The target is the bacterial ribonuclease VapC: MVAARYLLDTNVLSEPIRPQPNAALMRRLDAHQERIATASIVIHELTYGLERLPPSRKRRLIEAYLDELLASSLRVFPYDTEAARWHARERARLERAGLTPSYRGAEIAAIARTRNLVLVTANVADFQQISGLEIESWLQE

The starting nanobody, numbered sequentially along its chain: QLQLVESGGGLVQAGGSMRLSCAASRNIPFFAWGWHRQAPGKQRELVAKILRDATDYADSVKGRFTISRDNTKNTVYLQMNSLKVEDTAVYYCAAFSLKSWAYYWGQGTQVTVSS

Here is the predicted structure of the unmutated complex.
Amino acid sequence: MVAARYLLDTNVLSEPIRPQPNAALMRRLDAHQERIATASIVIHELTYGLERLPPSRKRRLIEAYLDELLASSLRVFPYDTEAARWHARERARLERAGLTPSYRGAEIAAIARTRNLVLVTANVADFQQISGLEIESWLQE
Amino acid sequence: QLQLVESGGGLVQAGGSMRLSCAASRNIPFFAWGWHRQAPGKQRELVAKILRDATDYADSVKGRFTISRDNTKNTVYLQMNSLKVEDTAVYYCAAFSLKSWAYYWGQGTQVTVSS
């Protein structure tokens, strides 16, 4: 198995089970299949989303998908001490520069940054303040 | 090259029934199967999806259509009952493999519902 290169956010990881998956995104997942990974915080978000759903066919679909992902060889990186320390330093740096450092997905960004991974997300703007973070949107060819 | 091949389409009167089949050209495990349809002048829409034993249906077909799978034949089925003229479309089989992170599509089969 080759080294991971791409860290998928929750929305990208969920694309295959959407009613009409984006074709460009699916081609990129196929092309990079041996280099994709996700983060433990994404698993948290999926599990939380699942647990909030009432008993339903939709809930069972998402549960089956999550079970298969966790049983697969998909790499899941933790929000570890290195990521947490880097994140705290970056927050402090932004605050000293007079910027507001709070944003969603800060943990996945810290994981991507400290492991030199490309964050794959549709929400590129949410991460503009983070120095040195490589970001890609796979929604377009 | 893996191919999905649909069969079972054709002409049927409104109120009638029809079963579509879709078989994969190789015996590989698929995580999920789906049926989509495209009526003239419309966008392709998901009709039914099966993921293990979990199923999901478009509201327009709930209670009338049933998706099922036979893993021993690597085949998925769509049983269509109480057919309406608005069910007229080309029906496409799709399958998703977690090993390849890819969707595979069939060529489509025409279903025409006449009144």
């Amino acid at each position: 198995m080759v080294a991971a290169r791409y860290l998928l956010d929750t929305n990208v990881l969920s694309e295959p089970i959407r009613p009409q998956p984006n074709a460009a995104l699916m081609r990129r997942l196929d092309a990079h299949q041996e280099r994709i990974a996700t983060a433990s915080i994404v698993i948290h978000e999926l599990t939380y989303g699942l647990e909030r759903l009432p008993p339903s066919r939709k809930r069972r679909l998402i549960e089956a998908y999550l079970d298969e992902l966790l049983a697969s060889s998909l790499r899941v990186f933790p929000y570890d001490t290195e990521a947490a320390r880097w994140h705290a330093r970056e927050r402090a740096r932004l605050e000293r520069a007079g910027l507001t450092p709070s944003y969603r997905g800060a943990e996945i960004a810290a994981i991507a940054r400290t492991r030199n991974l490309v964050l794959v997300t549709a929400n590129v703007a949410d991460f503009q303040q983070i120095s040195g973070l490589e970001i890609e949107s796979w929604l377009q060819e | 090259q893996l191919q999905l091949v649909e069969s079972g389409g054709g002409l049927v009167q409104a109120g009638g029934s029809m079963r579509l089949s879709c078989a994969a050209s190789r015996n590989i495990p698929f995580f999920a199967w789906g049926w989509h349809r495209q009526a003239p002048g419309k966008q392709r829409e998901l009709v039914a999806k099966i993921l293990r034993d979990a199923t999901d249906y478009a509201d327009s077909v709930k209670g009338r259509f049933t998706i099922s799978r036979d893993n021993t034949k690597n085949t998925v089925y769509l049983q269509m009952n109480s057919l309406k003229v608005e069910d007229t479309a080309v029906y496409y089989c799709a399958a998703f493999s977690l090993k390849s992170w890819a969707y595979y599509w069939g060529q489509g089969t025409q279903v025409t519902v006449s009144s």

All structures and binding outcomes here come from prediction, and none has been measured.

The first mutant combines K99->R, W101->M and Y103->L in the binder's CDR3. K99 grazes target Q33, while W101 sits among L13, L29, Q33, I36, L69 and L74. Y103 lies against target P16, P21 and M26 and hydrogen-bonds to the P16 backbone. The mutant scores below the starting design. No reliable pose emerges, so lost aromatic packing is only a possible cause.

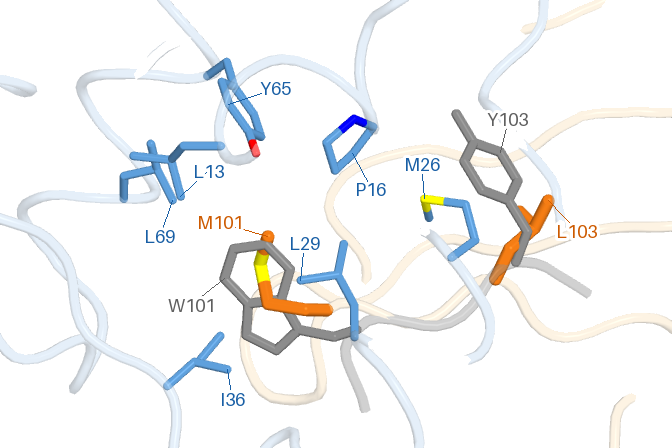
W101->M and Y103->L near target L13, P16, M26 and L29, with old side chains gray, new ones orange and target residues blue. Each close-up shows one of several predicted models, with close polar atoms joined by dashes; the text follows the consensus of the predictions, so the two can differ.

The second mutant carries D53->Y, D56->V and F96->Y. In CDR2, D53 brushes target R60 and D56 rests on L61; in CDR3, F96 meets target P16 and M26. Predicted affinity is far lower than for the starting design. The complex cannot be modelled with confidence, and the effect of removing the acids cannot be separated from that of adding a hydroxyl at 96.

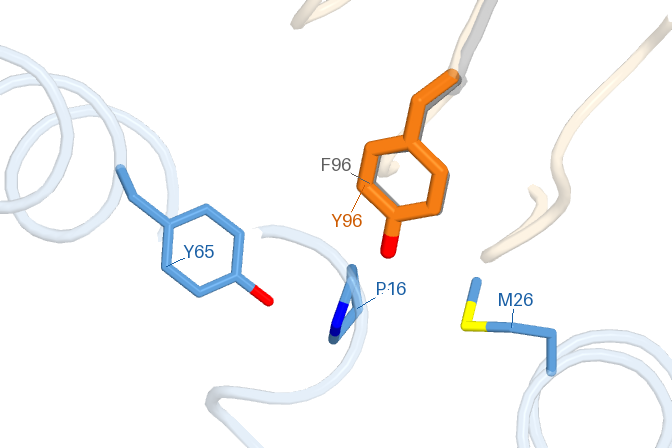
F96->Y beside target P16, M26 and Y65.

S100->D changes a CDR3 serine that lightly touches target D30 and Q33. The edit is predicted to weaken binding. Its placement is uncertain, but a carboxylate here could be repelled by target D30.

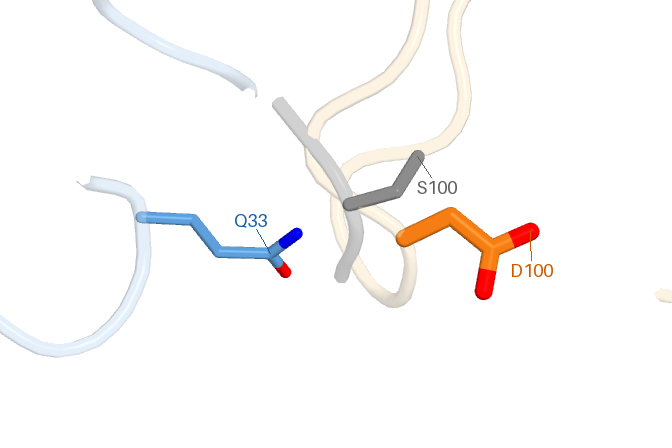
S100->D, overlaid on the earlier design's pose, beside target Q33.

The next mutant joins A54->V, W101->F and Y103->N. CDR2 residue A54 contacts target R60 and L61, W101 occupies the hydrophobic patch around target L29 and I36, and Y103 covers P16, P21 and M26. The modelled interaction gets weaker, leaving the starting design as the running best. Smaller CDR3 side chains may bury less nonpolar surface, though there is no dependable pose to check.

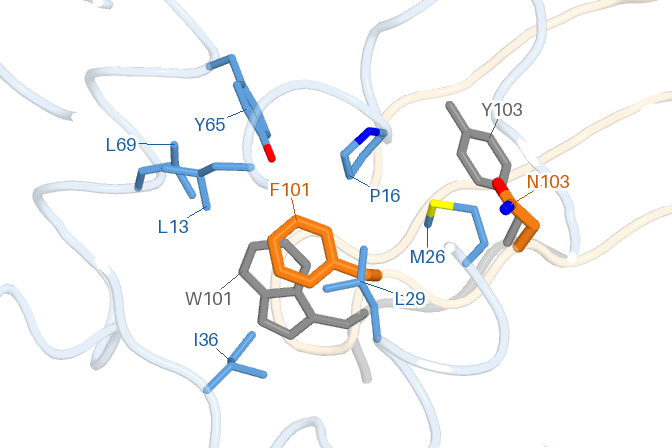
W101->F and Y103->N, overlaid on the earlier design's pose, near target P16, M26, L29 and I36.

F96->P replaces the binder ring that lies against target P16 and M26. This mutant scores far below the starting design. It yields no trustworthy pose; proline probably gives up the ring's packing and may also distort the base of CDR3.

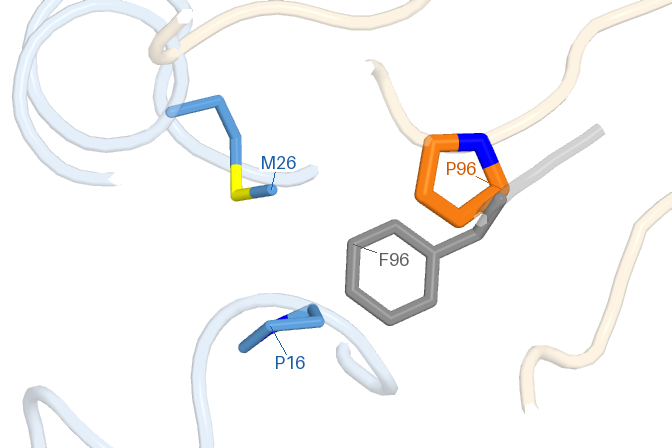
F96->P, overlaid on the earlier design's pose, with target P16 and M26.

Another mutant regroups A54->V, K99->R and Y103->L. Beforehand, A54 meets target R60 and L61, K99 skims Q33, and Y103 engages P16, P21 and M26. Together the edits are predicted to strengthen binding, and all three enter the running best. V54 and R99 keep their predecessors' partners, L103 retains only target M26, and binder L51 shifts from target A64 to I17. Valine may fill its site better, but no edit is isolated. The tyrosine's hydrogen bond is evidently dispensable here.

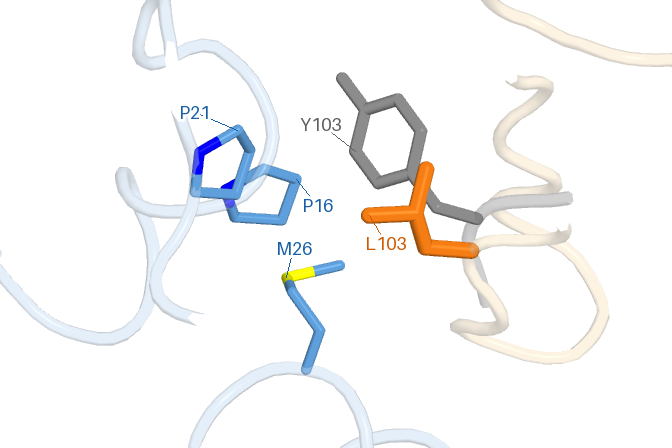
Y103->L beside target P16, P21 and M26.

F30->T, L51->I and A102->G alter all three CDRs. Binder F30 has no stable partner, L51 contacts target I17 and L61, and A102 rests on target D30. Predicted affinity is much lower than for the running best. T30 remains unengaged, I51 trades I17 for A64, and G102 scarcely reaches D30. Binder L98 gains target L69, but S100 loses a backbone hydrogen bond to Q33. A looser CDR3 and altered packing at 51 could both contribute.

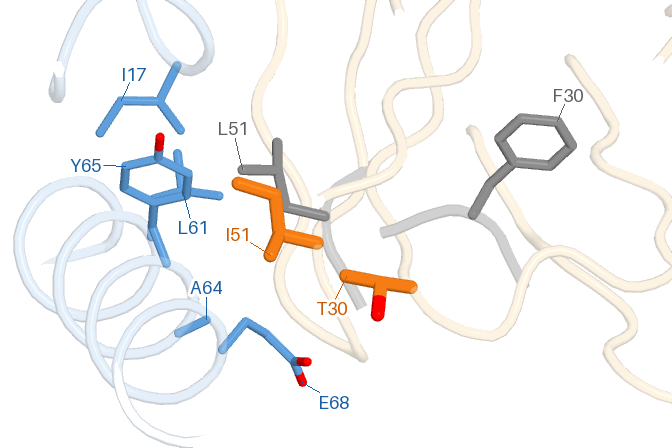
L51->I and F30->T with target I17, L61, A64, Y65 and E68.

W101->M is then made alone, where the binder's indole touches target L13, P16, L29, Q33, I36, L69 and L74. The modelled interaction gets much weaker. No convincing pose results, suggesting that in this background a slender methionine cannot stand in for the broad ring.

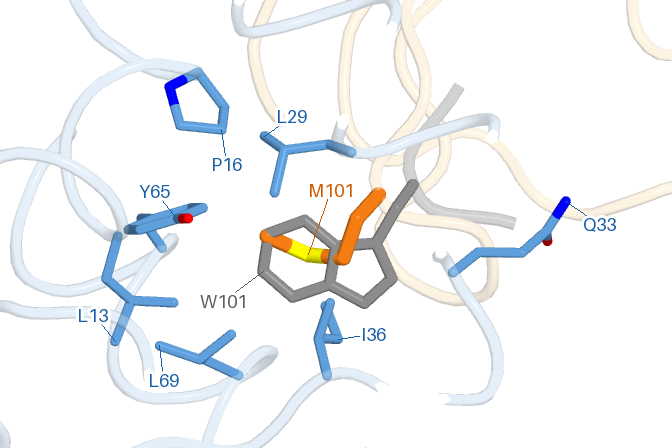
W101->M among target L13, P16, L29, Q33, I36 and L69.

The following mutant groups L51->I, W101->M and A102->G. The original residues contact target I17 and L61, the patch around L29, and D30, respectively. It scores far below the running best. Its binding mode is unresolved, and the methionine could account for the drop without help from the other edits.

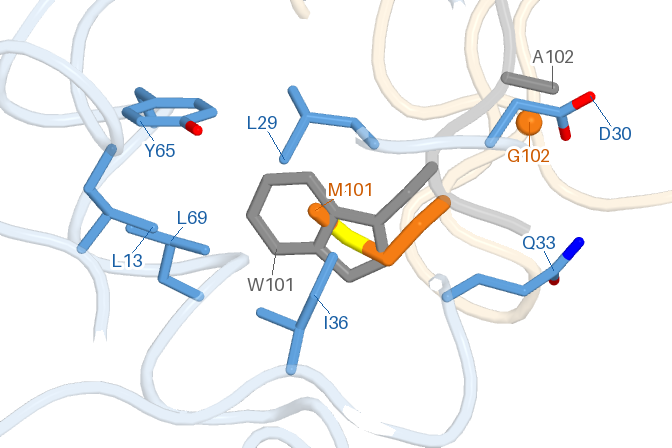
W101->M and A102->G near target L13, L29, D30, Q33 and I36.

D56->G removes a CDR2 side chain that now leans on target R57. The edit is predicted to diminish binding sharply. With no reliable pose, one tentative reading is that this design depends on the aspartate beside the positive arginine, or on a stiffer backbone than glycine provides.

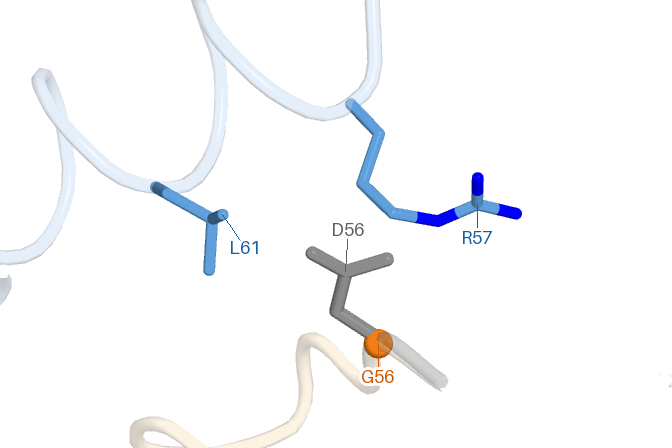
D56->G, overlaid on the earlier design's pose, with target R57 and L61.

L51->I by itself reshapes the binder side chain touching target I17 and L61. Predicted affinity is lower. I51 keeps only L61. Although binder F31 picks up target I17, L46 loses P19, K49 loses its hydrogen bond to the I17 backbone, and R52 stops packing against E68. Branching closer to the backbone seems to unsettle the surrounding contacts.

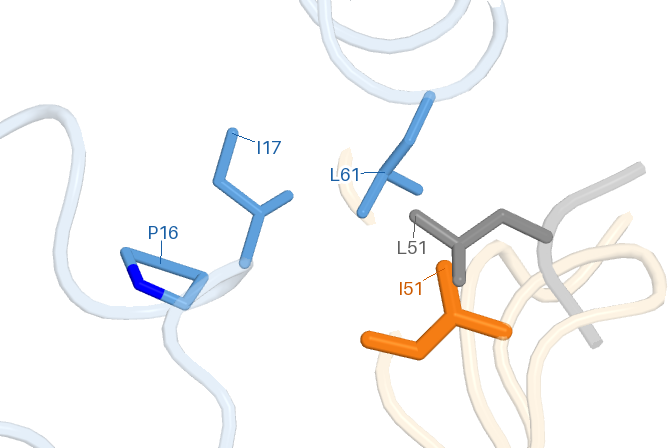
L51->I beside target P16, I17 and L61.

The next mutant brings together A32->L, D56->G and W101->M. A32 in CDR1 makes no lasting contact, D56 lies against target R57, and W101 fills the patch around L29 and I36. The combination is predicted to boost binding greatly and becomes the running best. L32 reaches target P16, G56 has no steady partner, and M101 contacts L29, Q33 and I36. Binder F31 leaves target A64, Y65 and E68, while F30 takes up E68. Backbone hydrogen bonds appear from binder L46 to target Q20 and from K49 to R18. Since D56->G and W101->M each score far lower alone, L32 plausibly permits a fit that accommodates them, though it is never tested separately.

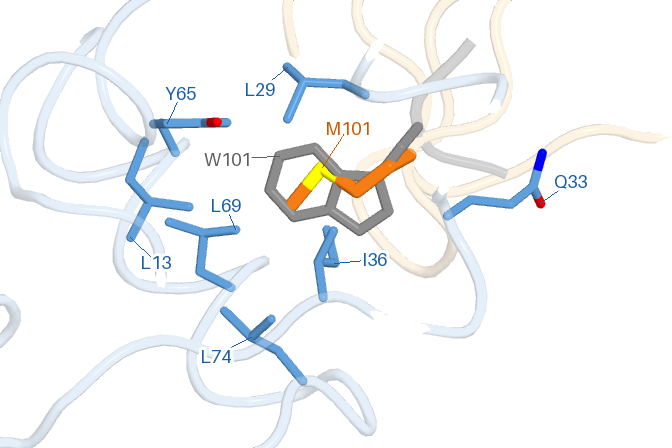
W101->M among target L13, L29, Q33, I36, L69 and L74.

D53->R, L98->F and M101->V follow on that background. Binder D53 grazes target R60, L98 sits on Y65 and E68, and M101 meets L29, Q33 and I36. The modelled interaction gets far weaker. R53 finds no stable partner, F98 keeps the same neighbours, and V101 falls short of I36. Binder R52 also loses target A64, and R99 loses A71. Valine's shorter reach or a positive charge near target R60 may be responsible, but the edits are confounded.

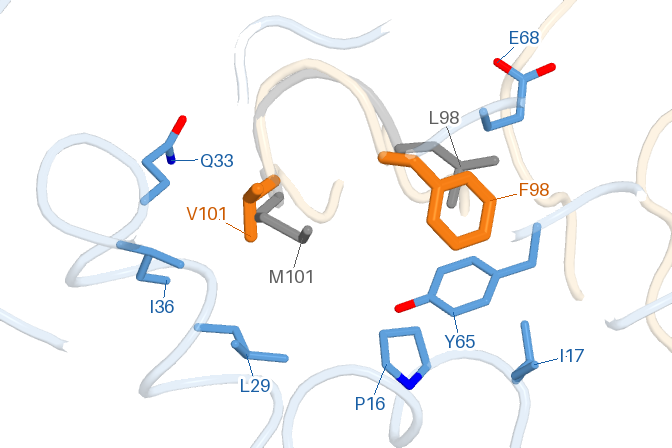
L98->F and M101->V with target L29, Q33, I36, Y65 and E68.

L98->P changes only the CDR3 leucine resting on target Y65 and E68. The mutant scores above the running best and replaces it. P98 keeps both partners, and binder R99 packs against target E68 instead of A71. Contacts from binder L32 to target P16 and from M101 to Q33 disappear. Proline may hold the loop in a shape that brings R99 to the acidic E68.

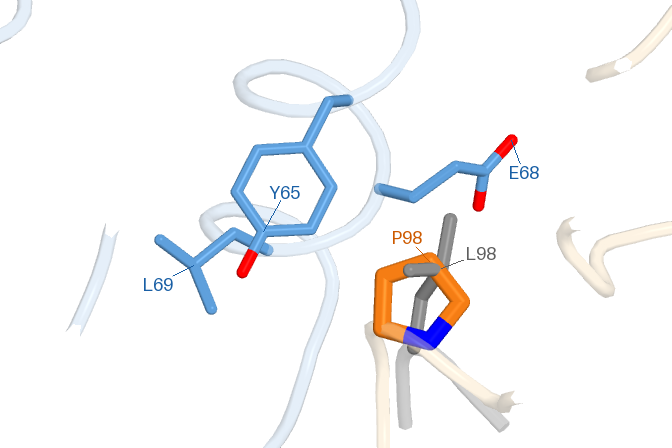
L98->P beside target Y65, E68 and L69.

A further mutant combines Y57->N, M101->F and A102->S. Binder Y57 in CDR2 just reaches target R57, M101 contacts L29 and I36, and A102 skims D30 and Q33. Predicted affinity is essentially unchanged, so the edits are not kept. N57 has no stable contact, F101 spreads over target L13, L29, I36, L69 and L74, S102 hydrogen-bonds to Q33, and binder F96 gains L29. These added contacts do not explain the flat result.

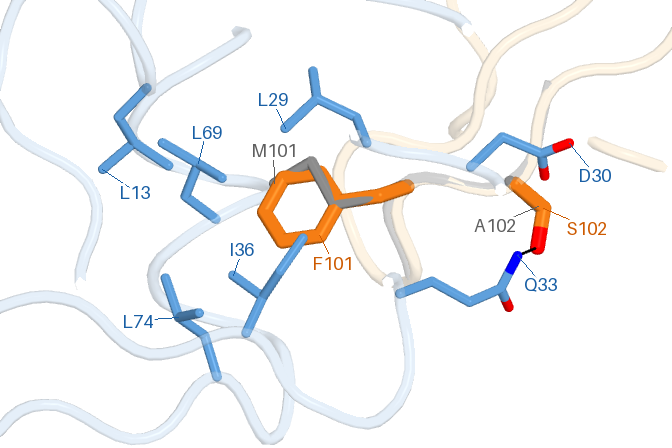
M101->F and A102->S near target L13, L29, D30, Q33, I36, L69 and L74.

The best design overall carries A32->L, A54->V, D56->G, L98->P, K99->R, W101->M and Y103->L, and scores far above the start with a confidently predicted interface: QLQLVESGGGLVQAGGSMRLSCAASRNIPFFLWGWHRQAPGKQRELVAKILRDVTGYADSVKGRFTISRDNTKNTVYLQMNSLKVEDTAVYYCAAFSPRSMALYWGQGTQVTVSS

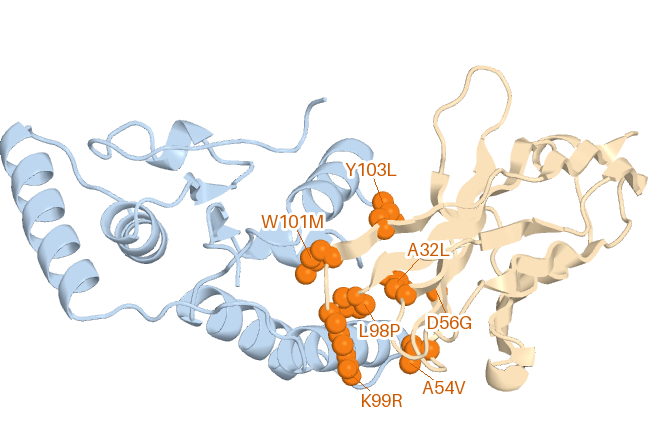
The whole final complex, with the target pale blue, the binder pale orange and side chains that differ from the start as orange spheres.

The predictions favor a binder that covers VapC's nonpolar surfaces with CDR3: phenylalanine at 96 on target P16 and M26, proline at 98 on Y65 and E68, and leucine at 103 on M26. Position 101 suits a hydrophobic side chain long enough to reach target L29 and I36. In CDR2, they favor leucine at 51 and a small hydrophobic residue at 54, both against target L61. Polar contacts complete the interface: binder R52 and R99 form salt bridges with target E68, K49 hydrogen-bonds to the backbone of I17 and R18, and T55 to R57.

The predictions disfavor proline at binder position 96, aspartate at 100 and isoleucine at 51. They also disfavor making D56->G or W101->M alone, as these edits appear in an improved design only together and alongside A32->L.